Student: A tryptophan sits on a helix of the crossover junction endodeoxyribonuclease RusA, among several charged residues. A 64-residue minibinder is aimed at that site, and mutations always refer to the binder.

Target: MEEIILELPFPPSVNTYWRHVGNKTLISEKGRKYASEVAWLVRRSRRFPANKKAKIVIEVYPPDKRKRDVDNLLKAPLDALVKAGVLVDDGIIDDLHIIRFPSIKGGKLVVYISELKICCSTISNKS

Starting design: SNEVVLQKYDDDGNLRTFRFPKEDVSDPILHQFLYDFFDAQSVYVDDNGNLVIIKDGVEIIIPV

The predicted pose of the binder on its target:
């Protein structure tokens, strides 16, 4: 299938996206706002097939030069894409890359979603 | 023009500008986004086809 390319807002960190109430983890107010903005932005996007495994590349353009652990920026956009229906579930992601780029005003993400193709020679060579 | 243009400062103090086609004013995904972004009490289209956002008991009517 042709690659899906999405431009998303710079996300809240995983620690801000979720909140903990008792023994439950719930989406925070910032998380809910992020997810609804993503849903609007991707409303006309193709949906990744539910029966395929995905490769996802996330390019991060931070809004400033503050130190941030890039892995803390993964959960919000992936959850938002699942909630928006672009992905059926994040369990279909077998190959995930996140790359930090220079900062830009306002920040953003660029998300590339493609079908993960595994062939016998590729599997053999990656022992 | 064929667009609605809305502006609001977000929680981080940045002025956000949102543009959407007037044909989309009835889209429930748009309503949920506007509800969340404006911290609104409700978002709907009235009998005249105008977009209405109610925030803090104040009615904001956007002609379309």
């Amino acid at each position: 299938m042709e690659e899906i390319i999405l431009e998303l807002p710079f996300p809240p960190s995983v620690n801000t996206y979720w909140r903990h109430v008792g023994n439950k983890t719930l989406i925070s107010e910032k998380g809910r706002k992020y997810a609804s903005e993503v849903a609007w932005l991707v409303r006309r996007s193709r949906r990744f097939p539910a029966n395929k495994k995905a490769k996802i590349v996330i390019e991060v353009y931070p809004p400033d030069k503050r130190k941030r652990d890039v892995d803390n920026l993964l959960k919000a956009p992936l959850d938002a894409l699942v909630k928006a229906g672009v992905l059926v579930d994040d369990g279909i992601i077998d190959d995930l890359h996140i790359i930090r780029f220079p900062s830009i005003k306002g920040g953003k993400l660029v998300v590339y979603i493609s079908e993960l193709k595994i062939c016998c020679s590729t599997i053999s060579n990656k022992s | 023009s064929n667009e609605v243009v809305l502006q609001k400062y977000d929680d981080d103090g940045n002025l956000r500008t949102f543009r959407f086609p007037k044909e989309d004013v009835s889209d429930p995904i748009l309503h949920q986004f506007l509800y969340d972004f404006f911290d609104a009490q409700s978002v709907y289209v009235d009998d005249n086809g105008n977009l209405v956002i109610i925030k803090d008991g104040v009615e904001i009517i956007i002609p379309v």

Tutor: Every structure and outcome here is computed, not measured. Each step is compared with the template, the best design so far.

Student: Does F37L compromise recognition of the target?

Tutor: No, predicted recognition improves, and Leu37 enters the template. Neither phenylalanine nor leucine at this helix position keeps a steady hold on the target, so the contacts don't explain the gain.

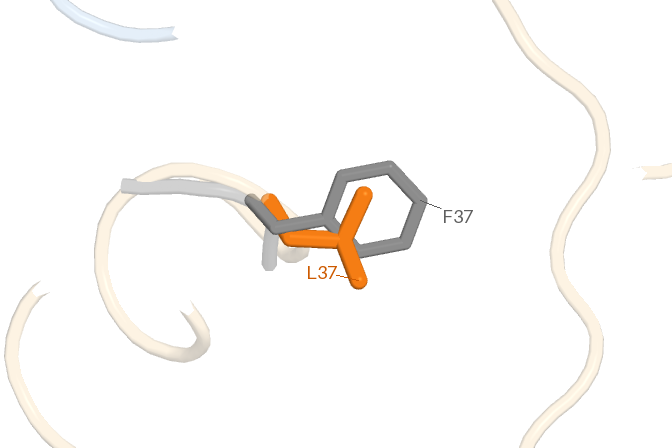
F37L, with no target residue close enough to draw; close-ups show old side chains in gray, new ones in orange and target residues in blue. These views use one predicted model apiece and draw its polar contacts as dashes; some don't hold up in repeat predictions, and the text doesn't count them.

Student: Would ordering F18R give me a better binder than I have now?

Tutor: No, a far worse one by prediction. Phe18, on the binder's second strand, only grazes target Glu37. Arginine might seem a good partner for that acid, but the variant has no reliable pose. Perhaps the ring supports the binder's fold.

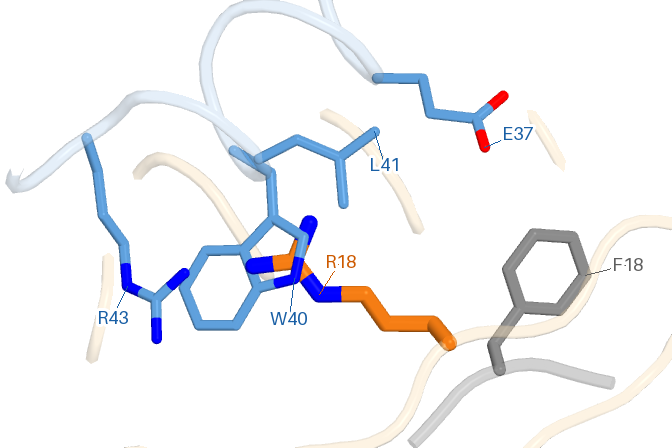
F18R laid onto the earlier pose, near target Glu37, Trp40, Leu41 and Arg43.

Student: Which direction does affinity move with Q32E?

Tutor: Downward, in the model. Glutamine and glutamate at this helix position both just brush target Ser36, so the added charge finds no partner.

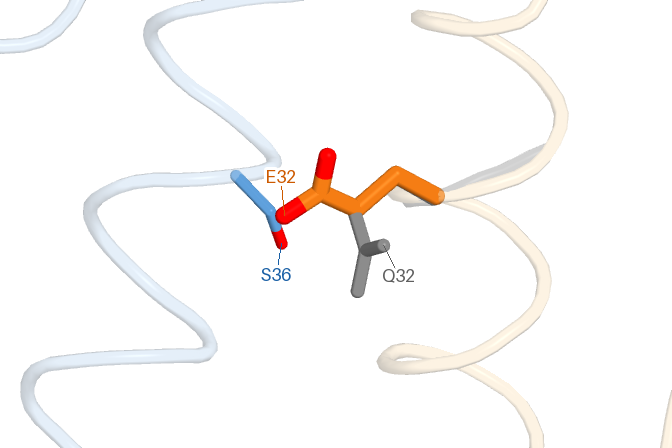
Q32E beside target Ser36.

Student: Is Q32I a gain or a loss, in your view?

Tutor: Seemingly a loss, as computed. Isoleucine makes the same faint contact with target Ser36. Gln32 beats both an acidic and a greasy replacement, for reasons the contacts don't reveal.

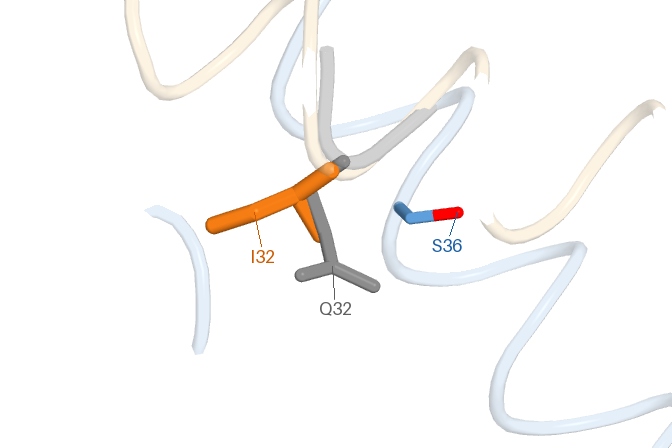
Q32I beside target Ser36.

Student: What's the effect of F18T+F20S on binding?

Tutor: Strongly negative, the prediction says. Binder Phe20, on the same strand as Phe18, rests against target Trp40. With both rings replaced by small polar groups, no convincing complex emerges, though we can't apportion the blame.

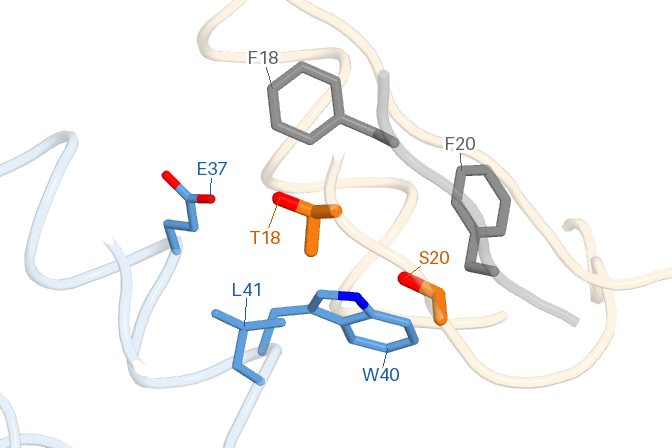
F18T+F20S laid onto the earlier pose, near target Glu37, Trp40 and Leu41.

Student: Does F20E alone compromise recognition?

Tutor: Yes, predicted recognition suffers severely, and the pose is again uncertain. The broad ring of target Trp40 probably needs a nonpolar neighbour, and a carboxylate is costly to bury.

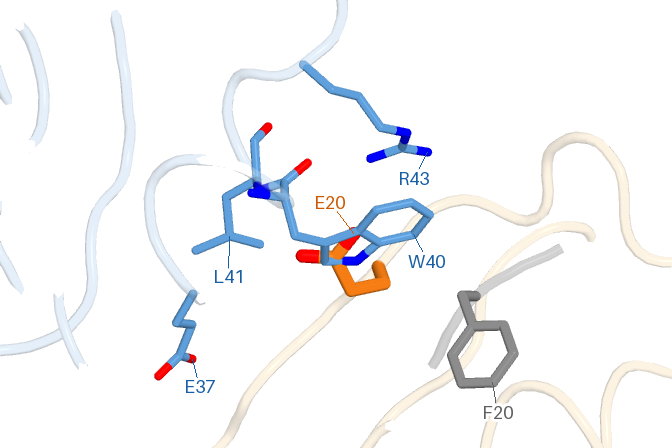
F20E laid onto the earlier pose, near target Glu37, Trp40, Leu41 and Arg43.

Student: Would Y9K+I29S give me a better binder?

Tutor: No, a worse one is expected. Position 9, on the first strand, has no lasting target contact either way. Helix residue Ile29 nestles against target Ala39 and Trp40, whereas serine only skims target Trp40 and Arg43. Lost packing may be the cause, despite a new salt bridge from binder Asp12 to target Lys30, but neither mutation is isolated.

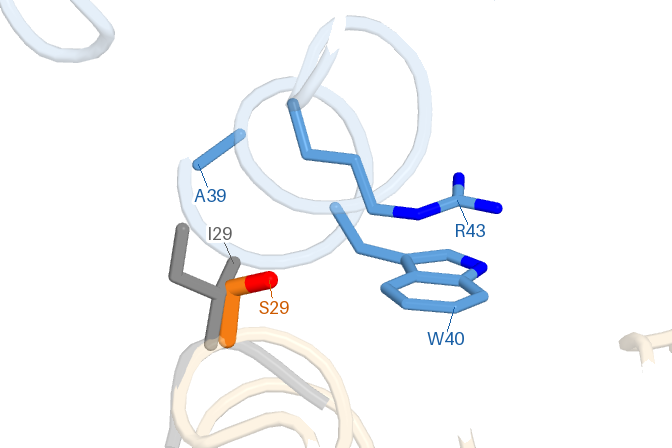
I29S near target Ala39, Trp40 and Arg43.

Student: Which way does affinity move with R16A?

Tutor: Downward, as modelled. Arg16 reaches from the second strand to form a salt bridge with target Glu37. Alanine loses touch with the target, suggesting that this charge pair matters.

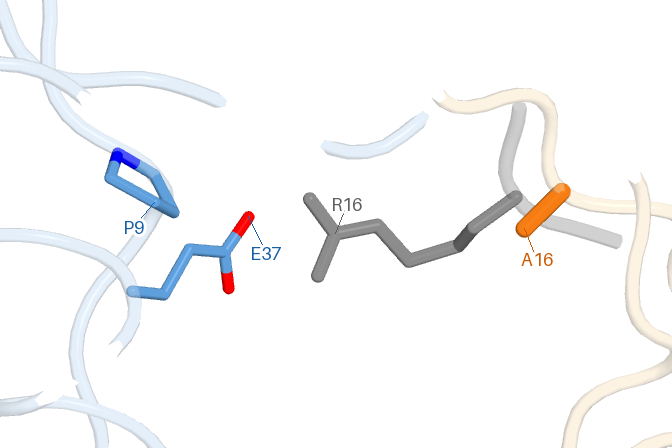
R16A near target Pro9 and Glu37.

Student: Would you call D36E a gain or a loss?

Tutor: A predicted gain, and Glu36 joins the template. Both acids lie on the binder's helix against target Arg32, Lys33 and Ser36, forming a salt bridge with that arginine. Glutamate gives up the hydrogen bond to the serine, but its extra reach may let the charges meet more comfortably.

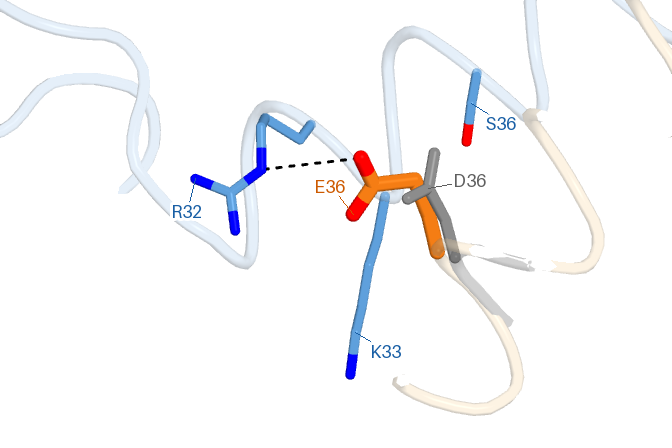
D36E with target Arg32, Lys33 and Ser36.

Student: What does I29D do to binding?

Tutor: The computed effect is strongly negative. Aspartate still meets target Trp40 but loses target Ala39. As with serine, a small polar group seems a poor cover for this nonpolar patch, and burying a charge may add to the cost.

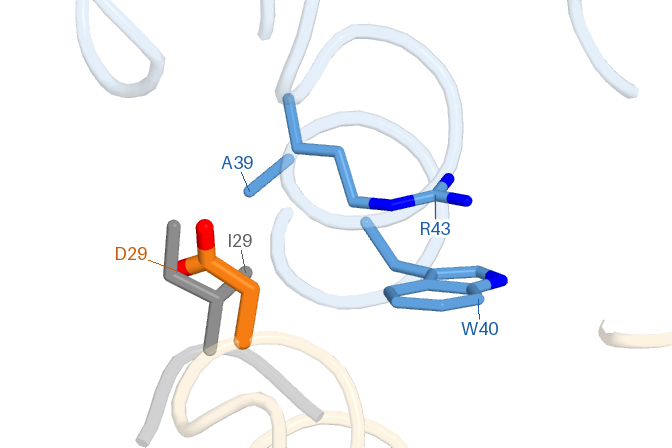
I29D near target Ala39, Trp40 and Arg43.

Student: Does E36F compromise recognition?

Tutor: Yes, according to the model. Phenylalanine still lies against target Arg32, Lys33 and Ser36, but the salt bridge is gone. Filling the space is apparently no substitute for the charge.

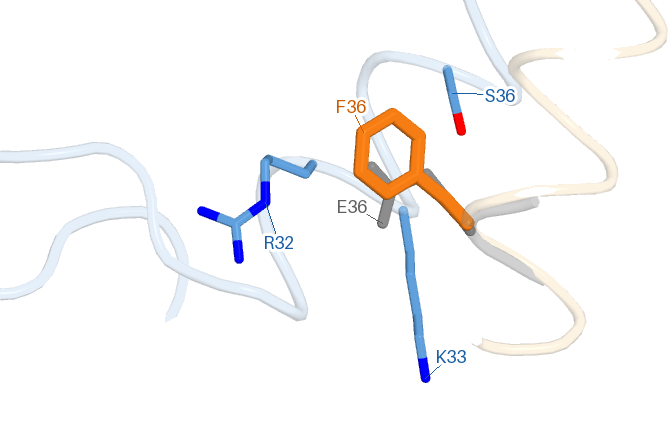
E36F with target Arg32, Lys33 and Ser36.

Student: Would ordering D24A get me a better binder?

Tutor: No, a roughly equivalent one by prediction, so the template keeps Asp24. This loop residue touches target Trp40 and forms salt bridges with target Arg43 and Arg44. Alanine retains only the tryptophan contact. Those bridges seem to add little, perhaps because water competes for them.

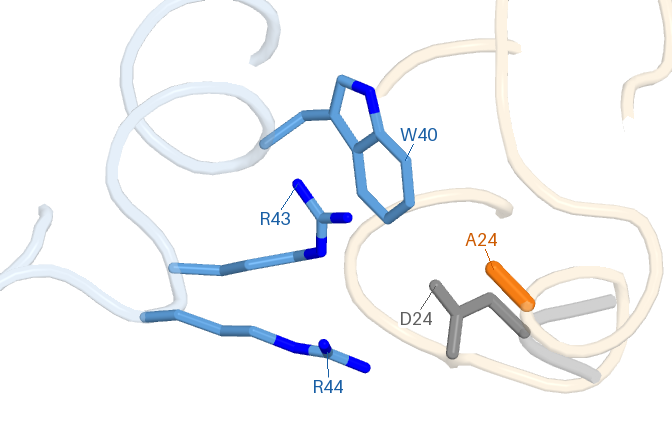
D24A near target Trp40, Arg43 and Arg44.

Student: Where does affinity go with F18P+E36N?

Tutor: Downward, in the prediction. Proline loses the light touch on target Glu37 and may distort the strand. Asparagine contacts target Lys33 and hydrogen-bonds to target Ser36, but lets go of target Arg32. Either mutation could be responsible.

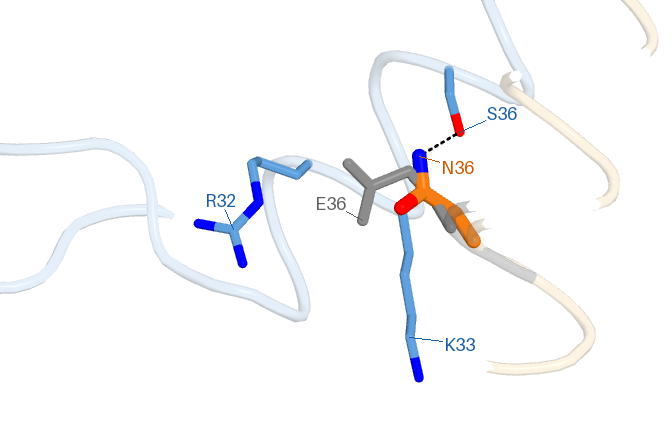
E36N with target Arg32, Lys33 and Ser36.

Student: Is D24W a gain or a loss?

Tutor: Seemingly a large loss, as modelled. The new ring leans on target Trp40, Arg43 and Arg44 without the salt bridges. Since alanine drops those at little cost, bulk is the likelier problem.

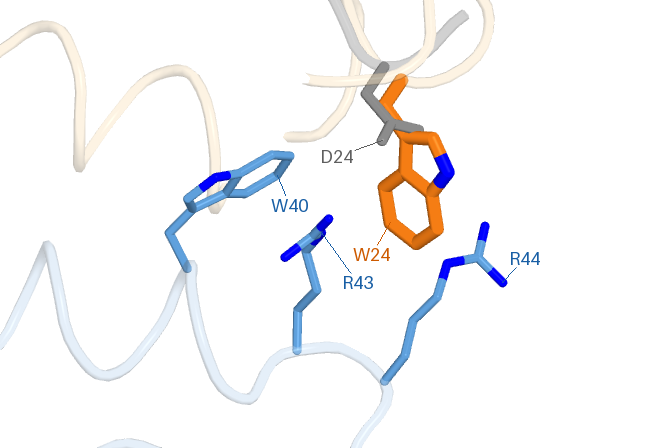
D24W near target Trp40, Arg43 and Arg44.

Student: What's the effect of Y35R+D39G?

Tutor: Positive, by prediction, and both enter the template. Helix position 35 has no steady target contact before or after. Binder Asp39, in a loop, pairs with target Lys33 but also sits near the like charge of target Glu29. Glycine removes both interactions. Relieved repulsion might help, though neither mutation can claim the credit alone.

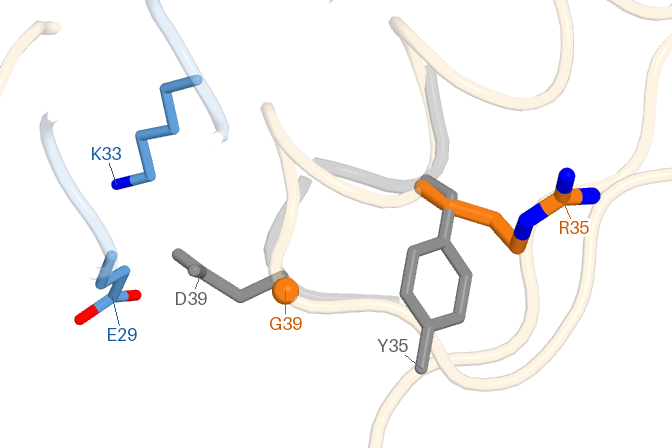
Y35R+D39G, with target Glu29 and Lys33.

Student: Does F20T+F33D compromise recognition?

Tutor: Yes, predicted recognition is badly damaged, with no trustworthy pose. Binder Phe33 extends from the helix across target Ser36, Glu37 and Trp40. Together the mutations strip two rings from that tryptophan and may put an acid near the glutamate, but their effects can't be separated.

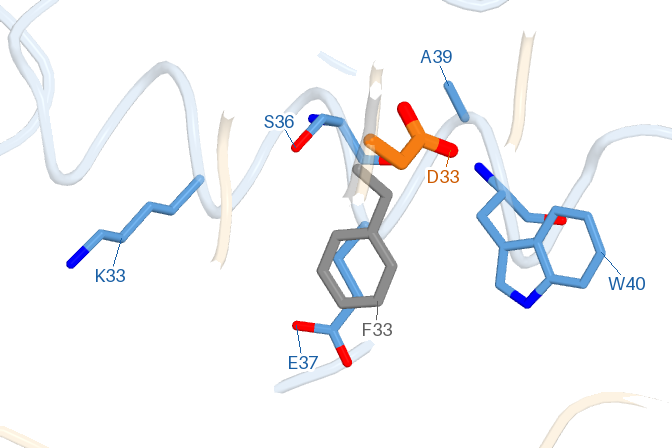
F33D laid onto the earlier pose, near target Lys33, Ser36, Glu37, Ala39 and Trp40.

Student: Would F33L give me a better binder?

Tutor: No, a worse one is predicted. Leucine reaches the same target residues, Ser36, Glu37 and Trp40, but a larger, flat ring probably fits them more closely.

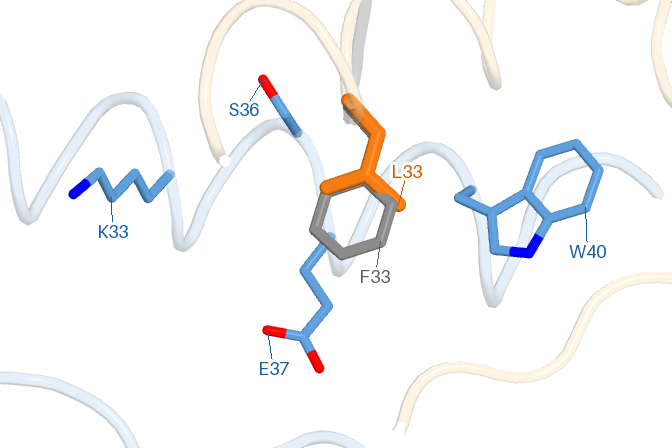
F33L with target Lys33, Ser36, Glu37 and Trp40.

Student: Which design comes out best?

Tutor: The template carrying Y35R+D36E+F37L+D39G. It is predicted to bind far better than the start, with a confidently modelled interface in which binder Asp11 now pairs with target Lys33.

Final design: SNEVVLQKYDDDGNLRTFRFPKEDVSDPILHQFLRELFGAQSVYVDDNGNLVIIKDGVEIIIPV

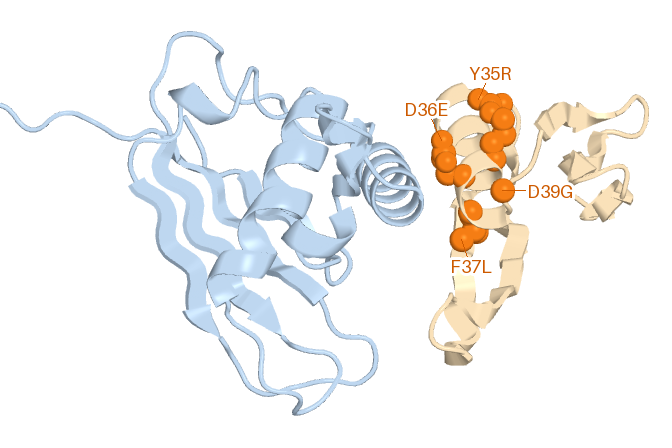
The whole final complex, target pale blue and binder pale orange, with side chains that differ from the start as orange spheres.

Student: So what does this target want from a binder?

Tutor: The predictions favor a nonpolar cradle for target Trp40: aromatic rings at binder positions 20 and 33 and a hydrophobe such as isoleucine at 29. Binder Leu30 and Asp27 also touch it but are untested. Around that core, they favor binder Arg16 opposite target Glu37, and an acid at binder position 36, preferably glutamate, opposite target Arg32.

Away from the main contacts, they favor keeping the binder's Phe18 and Gln32 and adopting Leu37, along with Arg35 and Gly39 as a pair. Binder position 24 can do without its charge if it stays small. What they disfavor is bulk there, a ring in place of the acid at 36, and polar or acidic replacements in the cradle around the target's tryptophan.